User: This antibody Fv covers an acidic stretch, a hydrophobic patch and the glycine-rich tail of a MoaD/ThiS family protein from a Thermotogota bacterium.

Target: MKVRFGGSVRNLLGVKELVVTSTSLNDIFREISDKISKEVQLELDYEEESTYLVIHNNGKVLKSWVVALYNGDSILASGQTNFSQDGELSILIPVGGG

Starting design: VH: EVQLVESGGGLVKPGGSLKLSCTASGFTFSKHHMSWVRQTPEKRLEWVAFISNDGTQKYYPDTVKGRFTISRDNAENTLYLQMSSLKSEDTAIYYCARHADFTFKYWGLGTTLTVSS VL: DIQMTQSPSSLSASLGGRVTITCKASQDIYNAGAWYQHKPGKGPRLLIHYTSTLLPGIPSRFSGSGSGRDYSFSISNLEPEDVATYYCLQFYVSRSFGAGTKLELK

A model of the two together, with the target as the first chain:
């Protein structure tokens, strides 16, 4: 499964894309964290209707408002947490307002 | 039920100032990012201001940057837009909008600003 | 800034018919697009987000598709309540709307 990082997410994580073998959302981000040596999680807040990328680095926590798409479809909207190995997950920060 | 009610629109001369308000109900206001979006007389929709849920981040398009200030009072469930140095091009219906992700999911009915000599 | 070029500016179609509205972005928006319905005296209504995902309560006769720079919105089985102006939105770089398409019934 390909995981792509767009916009400023590339700078936050230091990678453009990864290939992972995991298929559940939690295991995918566990595998990403192992590969980049940073604790990285995806937080979906269904009440706020927002998705956040949470990065832990040296005791600091950065929480970034992101869009998460599986094969172009919002995972927040679908509620999907298990994915095909042949699919693509995209994590991007729209270049907001400024 | 989500409700957004804008107020404070009116007739202002070029160079003038006006402050818009939006009162929110039916949801936890402090959890949600908010925007102002306007509809021009030509029926174009234009985003004009963004504020994060905690009020710490604000964004504006270049067309209004330096003239408009978005703010919020989470204790009073109210969103504001302070407008100054108004131009005829600012004539529009102004909508308060609640975000879902980066989209505008809930909207008020709008309040009308007319900038005319 | 990303310009959204929306076509056509107006449409006239029959009850029960099908219409398609397009938006072309000036650069890739990576499916960060949405479609709105706007009727006079009301706030705009979000119909579709992330190119193709219908919001809860939106009839399945509304649909969206696209990728890269090219995005489409369709209404099948047109009903009288579909008389409105329709807008695309991109939210990949800042936010910008298409110019709108006014839909009328014959």
């Amino acid at each position: 499964m390909k995981v792509r990082f767009g916009g400023s997410v590339r700078n936050l994580l230091g990678v453009k894309e990864l290939v992972v073998t995991s298929t559940s959302l939690n295991d995918i981000f566990r595998e990403i964290s192992d590969k980049i040596s940073k604790e990285v999680q995806l937080e979906l807040d269904y009440e706020e209707e927002s998705t956040y990328l949470v990065i832990h680095n040296n005791g600091k926590v950065l929480k970034s408002w992101v869009v998460a798409l599986y094969n172009g479809d919002s995972i927040l909207a679908s509620g999907q947490t298990n994915f095909s190995q042949d699919g693509e997950l995209s994590i991007l920060i729209p270049v907001g307002g400024g | 039920e989500v409700q957004l009610v804008e107020s404070g629109g009116g007739l202002v001369k070029p160079g003038g100032s006006l402050k818009l308000s939006c009162t929110a109900s039916g949801f936890t206001f402090s959890k949600h990012h908010m925007s102002w979006v306007r509809q021009t007389p030509e029926k174009r929709l234009e985003w004009v201001a963004f504020i994060s849920n905690d009020g710490t981040q604000k964004y504006y398009p270049d067309t209004v940057k330096g003239r408009f200030t978005i703010s919020r009072d989470n204790a009073e469930n109210t969103l504001y837009l302070q407008m100054s140095s108004l131009k005829s091009e600012d004539t529009a219906i102004y909508y308060c909008a609640r975000h879902a992700d980066f989209t505008f999911k809930y909207w008020g009915l709008g309040t009308t600003l007319t900038v005319s000599s | 800034d990303i310009q959204m070029t929306q076509s056509p500016s107006s449409l006239s179609a029959s009850l029960g018919g099908r219409v398609t509205i397009t938006c072309k972005a000036s650069q890739d928006i990576y499916n960060a697009g949405a479609w709105y319905q706007h009727k006079p005296g009301k706030g705009p209504r979000l119909l579709i987000h992330y190119t193709s995902t219908l919001l809860p309560g939106i009839p399945s006769r509304f649909s969206g598709s696209g990728s890269g720079r090219d995005y489409s919105f369709s209404i099948s089985n047109l009903e009288p309540e579909d008389v409105a102006t329709y807008y695309c939105l991109q939210f990949y770089v800042s936010r910008s709307f298409g110019a709108g398409t006014k839909l009328e019934l014959k």

How do they fit together?

Model: Every structure and change in binding here is computed, not measured. Numbering runs sequentially along each chain; binder residues are marked heavy or light, and the rest are the target's.

Heavy K31 forms salt bridges with D45 and E47, as heavy R98 and heavy K105 do with E49. Heavy F102 and light Y50 rest on the hydrophobic patch around V67, while the third light-chain loop pairs with the tail's backbone at V95.

User: The first mutant combines heavy F102->H, light Y50->F and light R95->F. The original phenylalanine lies against W65, V66, V67 and P94, the tyrosine meets V67, L69 and S74, and the arginine grazes W65, G96 and G97. True or false: these replacements weaken binding.

Model: False; predicted binding barely shifts, so the start remains the working design. Heavy H102 and light F50 keep the old contacts, and the histidine adds a hydrogen bond to the V66 backbone. Light F95 settles against V95, but light Y92 and light S94 lose their backbone bonds there. Gains and losses may cancel.

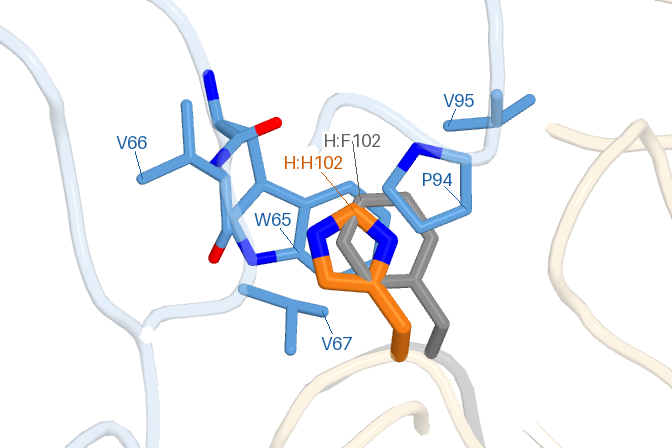
Heavy F102->H, with the old side chain gray, the new one orange, and target W65, V66, V67, P94 and V95 blue. Throughout, dashed lines are the polar contacts of just the one model drawn; only those that persist from model to model count as bonds in the text.

User: Consider light A32->L, light Y92->W and light V93->I. The alanine has no lasting contact, the tyrosine touches L92 and bonds to the V95 backbone, and the valine leans on V95. Harmful or helpful?

Model: Helpful, by the prediction, and this becomes the working design. Light W92 keeps the tyrosine's contacts and adds P94, light I93 stays on V95, and light L32 skims V67, L69, L92 and P94. Larger nonpolar side chains probably cover the patch more fully, though no single replacement can take the credit.

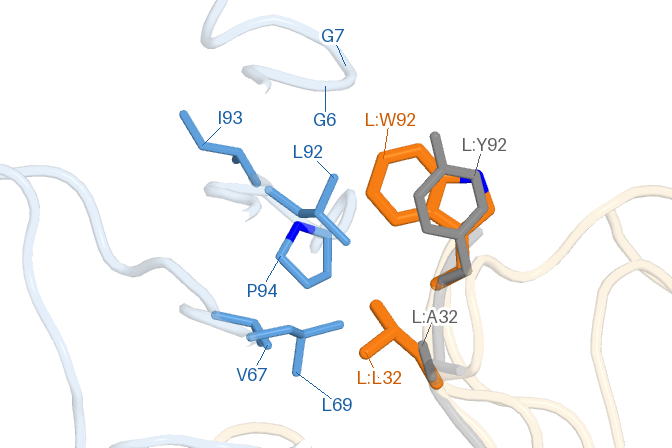
Light Y92->W and light A32->L, with target V67, L69, L92, I93 and P94.

User: Light Y50 lies across V67, L69 and S74. In what direction, if any, does light Y50->D move binding?

Model: Downward in the prediction, so the tyrosine stays. Aspartate still reaches L69 and S74 but loses V67. A short, charged side chain likely suits this nonpolar surface poorly, and a new hydrogen bond from light S52 to D73 does not make up for it.

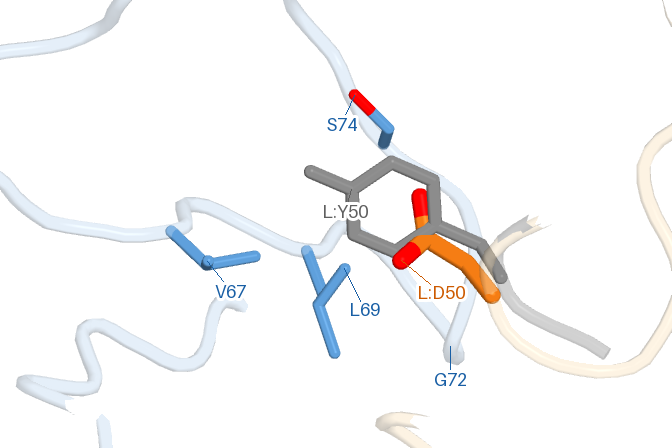
Light Y50->D, with target V67, L69, G72 and S74.

User: Heavy F50 rests on W65, light L32 skims the hydrophobic patch, and light F91 just reaches P94. After heavy F50->K, light L32->F and light F91->T, does the binder attach better?

Model: No, it is predicted to attach far less well, and the mutant is dropped. No reliable bound arrangement emerges, so contacts cannot explain the result. A charge beside W65, crowding at light position 32 or loss of a supporting ring are all possible causes.

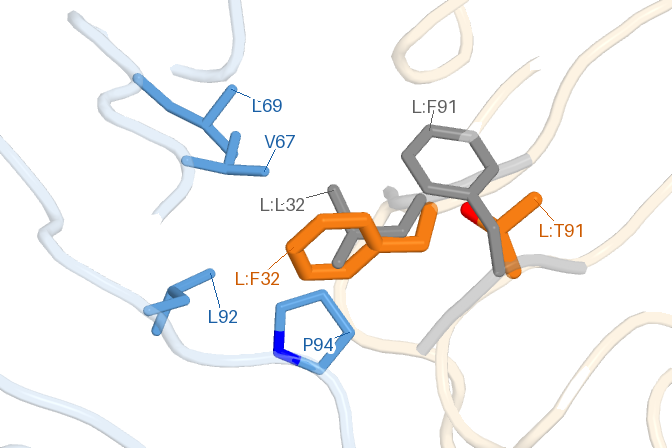
Light L32->F and light F91->T, with target V67, L69, L92 and P94.

User: Light T53 makes no consistent contact with the target. True or false: light T53->Q makes a weaker binder.

Model: False, it makes a stronger one in the model and joins the working design. Glutamine lies against D73 and hydrogen-bonds to the S74 backbone. Its extra length apparently brings a polar group to a loop that threonine cannot readily reach.

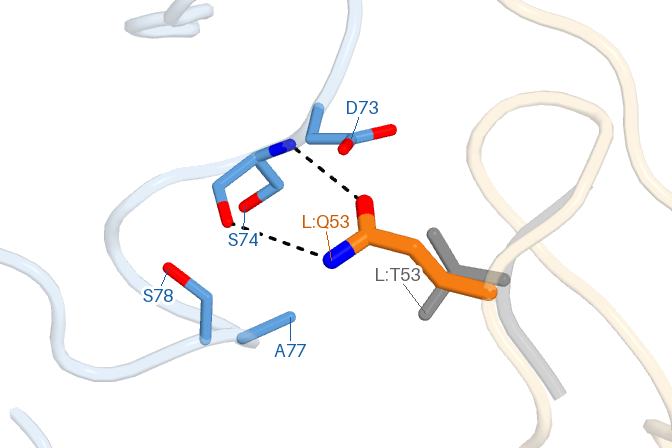
Light T53->Q, with target D73, S74, A77 and S78.

User: Light S94 pairs backbone to backbone with V95. Is light S94->N harmful or helpful?

Model: Neither, the prediction suggests, and serine is retained. Asparagine preserves the pairing, touches G97 and bonds to its backbone. A glycine-rich tail tends to be mobile and exposed to water, so another bond there may bring little net benefit.

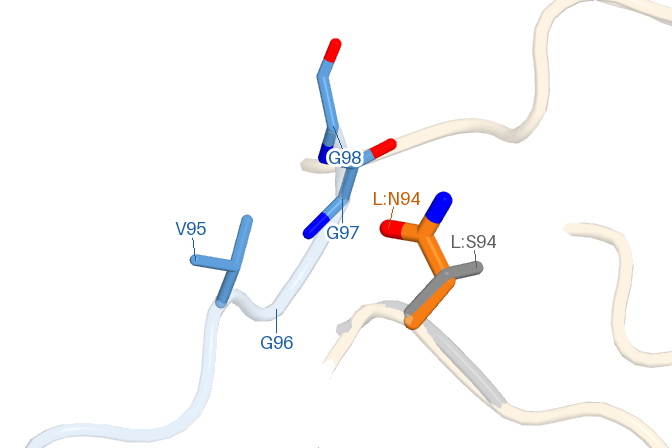
Light S94->N, with target V95, G96, G97 and G98.

User: Heavy F102 nestles among W65, V66, V67 and P94. Which way, if any, does heavy F102->I shift binding?

Model: Sharply downward, as computed, so phenylalanine stays. Isoleucine keeps W65, V67 and P94 but loses V66. Farther away, heavy K31 loses its packing against E47, and heavy W47 against G97. Hydrophobicity alone seems insufficient: a flat ring probably seats the binder in a way that a branched side chain cannot.

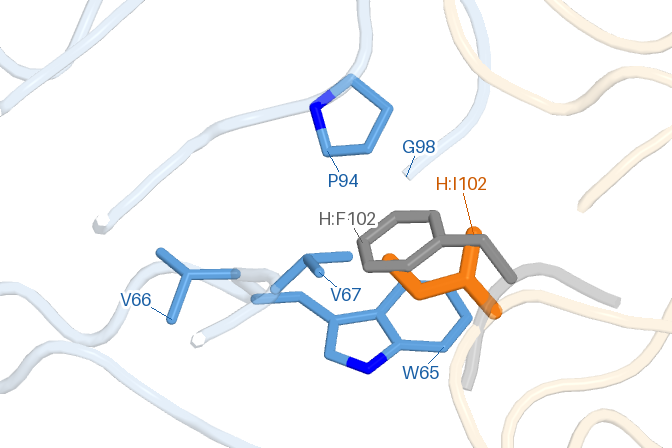
Heavy F102->I, with target W65, V66, V67, P94 and G98.

User: Light Y30 only brushes L69 and L92. Can you say whether the binder holds on better after light Y30->I?

Model: No, it is expected to hold about as before, and the working design is unchanged. Isoleucine sits against L92, while heavy Y59 loses contact with G96. This light-chain position seems peripheral enough to accept either side chain.

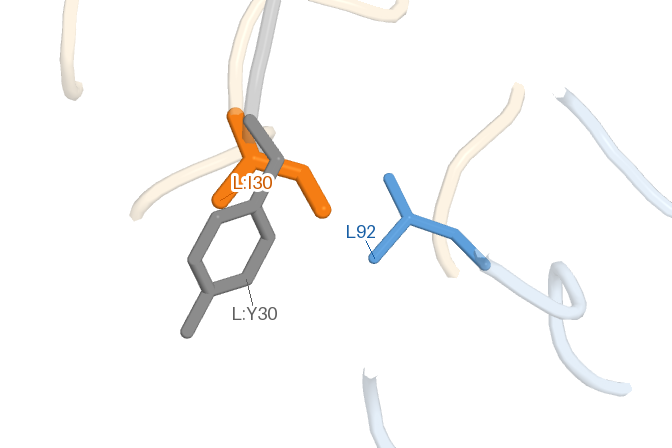
Light Y30->I, with target L92.

User: Take heavy Y59->F, heavy A100->H and light Y50->W. Beforehand, heavy Y59 touches G96 and G97, heavy A100 touches E49, and light Y50 covers V67, L69 and S74. True or false: this mutant binds more weakly.

Model: True, predicted binding is much weaker, and none of these replacements is kept. Heavy H100 gains a hydrogen bond to E49 and light W50 one to S74, while heavy F59 loses G96 and heavy H33 loses a bond to E48. Those changes do not readily explain so large a drop. The bulkier histidine or tryptophan may strain the fit, but the effects cannot be separated.

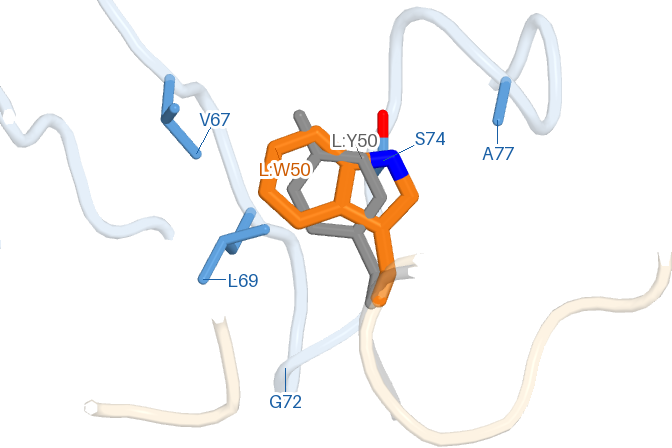
Light Y50->W, with target V67, L69, G72, S74 and A77.

User: Heavy Y106 has only a glancing contact with E49. Does heavy Y106->R harm or help?

Model: Neither, according to the model, so tyrosine remains. Arginine finds no stable partner on the target. Positive charge near an acidic stretch presumably does little unless it is positioned to pair.

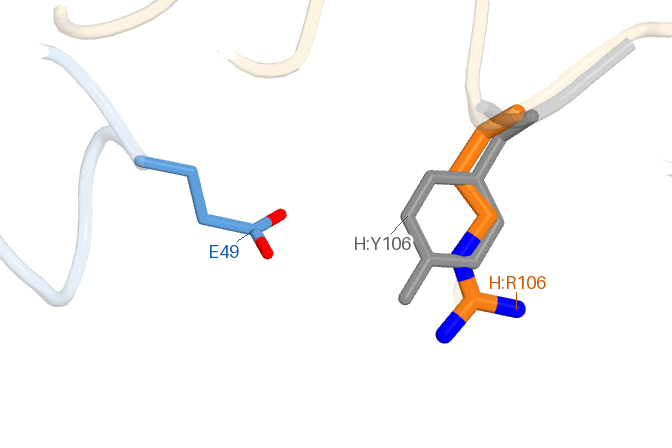
Heavy Y106->R, with target E49.

User: Heavy H33 hydrogen-bonds to E48 and Y52 and leans on W65. Where, if anywhere, does heavy H33->R take binding?

Model: Upward in the prediction, and the working design takes the arginine. It bonds to S50 and Y52 and still lies against W65, with no salt bridge to E48. Heavy D101 gains a hydrogen bond to W65 and contact with L76, though light I93 slips off V95. The benefit may come from arginine's reach and hydrogen-bonding geometry, along with a small resettling of the interface.

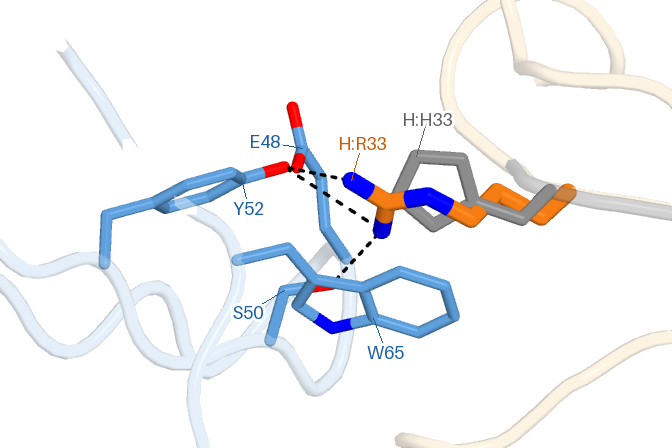
Heavy H33->R, with target E48, S50, Y52 and W65.

User: Heavy H32 sits against E48. Does the binder attach better after heavy H32->F?

Model: No, modelled binding is about the same, and histidine stays. Phenylalanine touches E47 as well as E48, but a nonpolar ring probably has little extra to offer these charged residues.

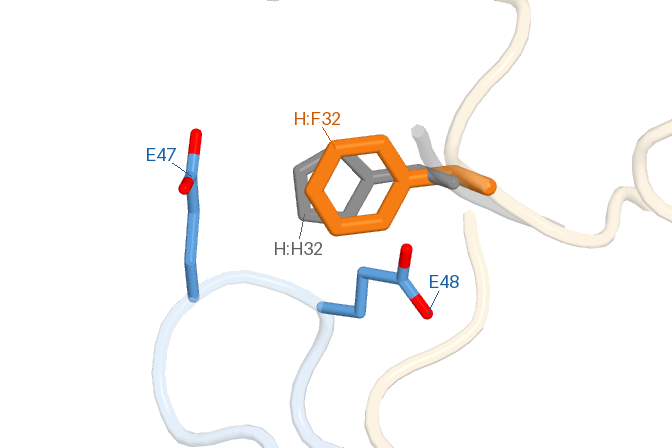
Heavy H32->F, with target E47 and E48.

User: In the working design, heavy H99 has no persistent target contact. True or false: heavy H99->I weakens binding.

Model: False; computed binding hardly moves, and the replacement is not carried forward. Isoleucine reaches W65, while heavy D101 trades its hydrogen bond with W65 for one with S74. This looks like a roughly even exchange.

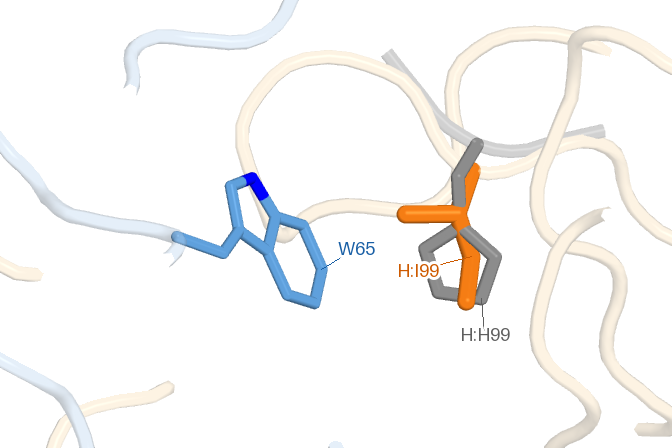
Heavy H99->I, with target W65.

User: Heavy F102 still contacts W65, V66, V67 and P94. In what direction, if any, does heavy F102->A move binding?

Model: Far downward, the prediction says, so the ring is retained. Alanine touches only W65. Its methyl group likely leaves a gap over V66, V67 and P94, which fits the isoleucine mutant in suggesting that this site needs both size and shape.

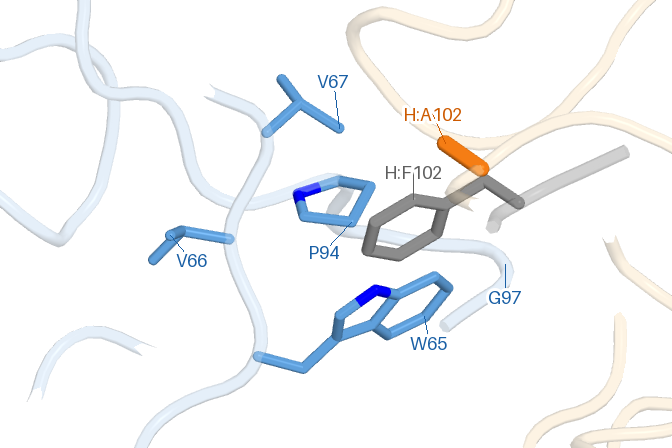
Heavy F102->A, with target W65, V66, V67, P94 and G97.

User: Heavy N53 scarcely reaches E48. Is heavy N53->Q harmful or helpful?

Model: Neither, as modelled, and asparagine stays. Glutamine forms a hydrogen bond to Y52, but heavy D101 loses its bond to W65, possibly offsetting the gain.

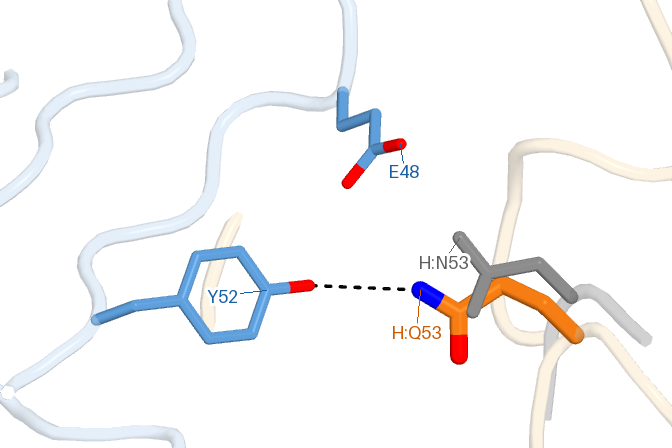
Heavy N53->Q, with target E48 and Y52.

User: Which design comes out best overall?

Model: The one carrying light A32->L, light T53->Q, light Y92->W, light V93->I and heavy H33->R. It is predicted to bind far better than the start, and its interface is modelled with confidence.

Its sequence: VH: EVQLVESGGGLVKPGGSLKLSCTASGFTFSKHRMSWVRQTPEKRLEWVAFISNDGTQKYYPDTVKGRFTISRDNAENTLYLQMSSLKSEDTAIYYCARHADFTFKYWGLGTTLTVSS VL: DIQMTQSPSSLSASLGGRVTITCKASQDIYNLGAWYQHKPGKGPRLLIHYTSQLLPGIPSRFSGSGSGRDYSFSISNLEPEDVATYYCLQFWISRSFGAGTKLELK

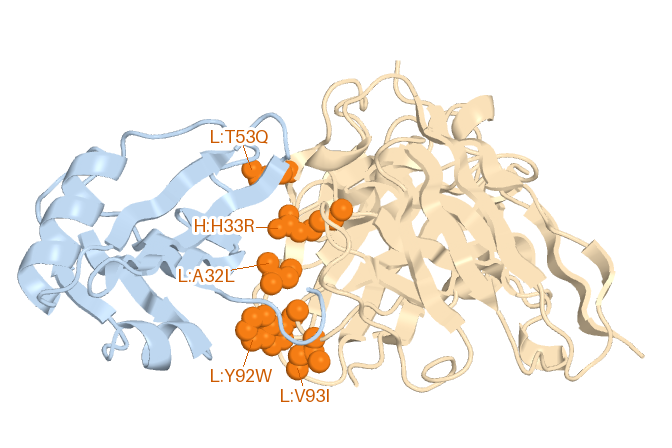
The whole final complex, with the target pale blue, the binder pale orange and side chains that differ from the start as orange spheres.

User: What does this target want from a binder?

Model: On the hydrophobic patch, the predictions favor rings: phenylalanine at heavy 102 against W65, V66, V67 and P94, and tyrosine at light 50 across V67, L69 and S74. Histidine and phenylalanine, respectively, appear tolerable there, though only a combined mutant shows it. Light L32, light W92 and light I93 are favored as a group of larger nonpolar residues.

Around the patch, the predictions favor long polar side chains that reach a partner: arginine at heavy 33 for S50 and Y52, and glutamine at light 53 for the S74 backbone. The best design also retains the positive charges of heavy K31 at E47 and of heavy R98 and heavy K105 at E49. Backbone pairing persists from heavy D101 to E49 and from light positions 92 and 94 to V95.

The predictions argue against alanine or isoleucine at heavy 102 and aspartate at light 50. They also disfavor the combinations containing heavy F50->K or light Y50->W, without isolating a culprit. An added contact at the rim or on the tail is not enough by itself to improve predicted binding.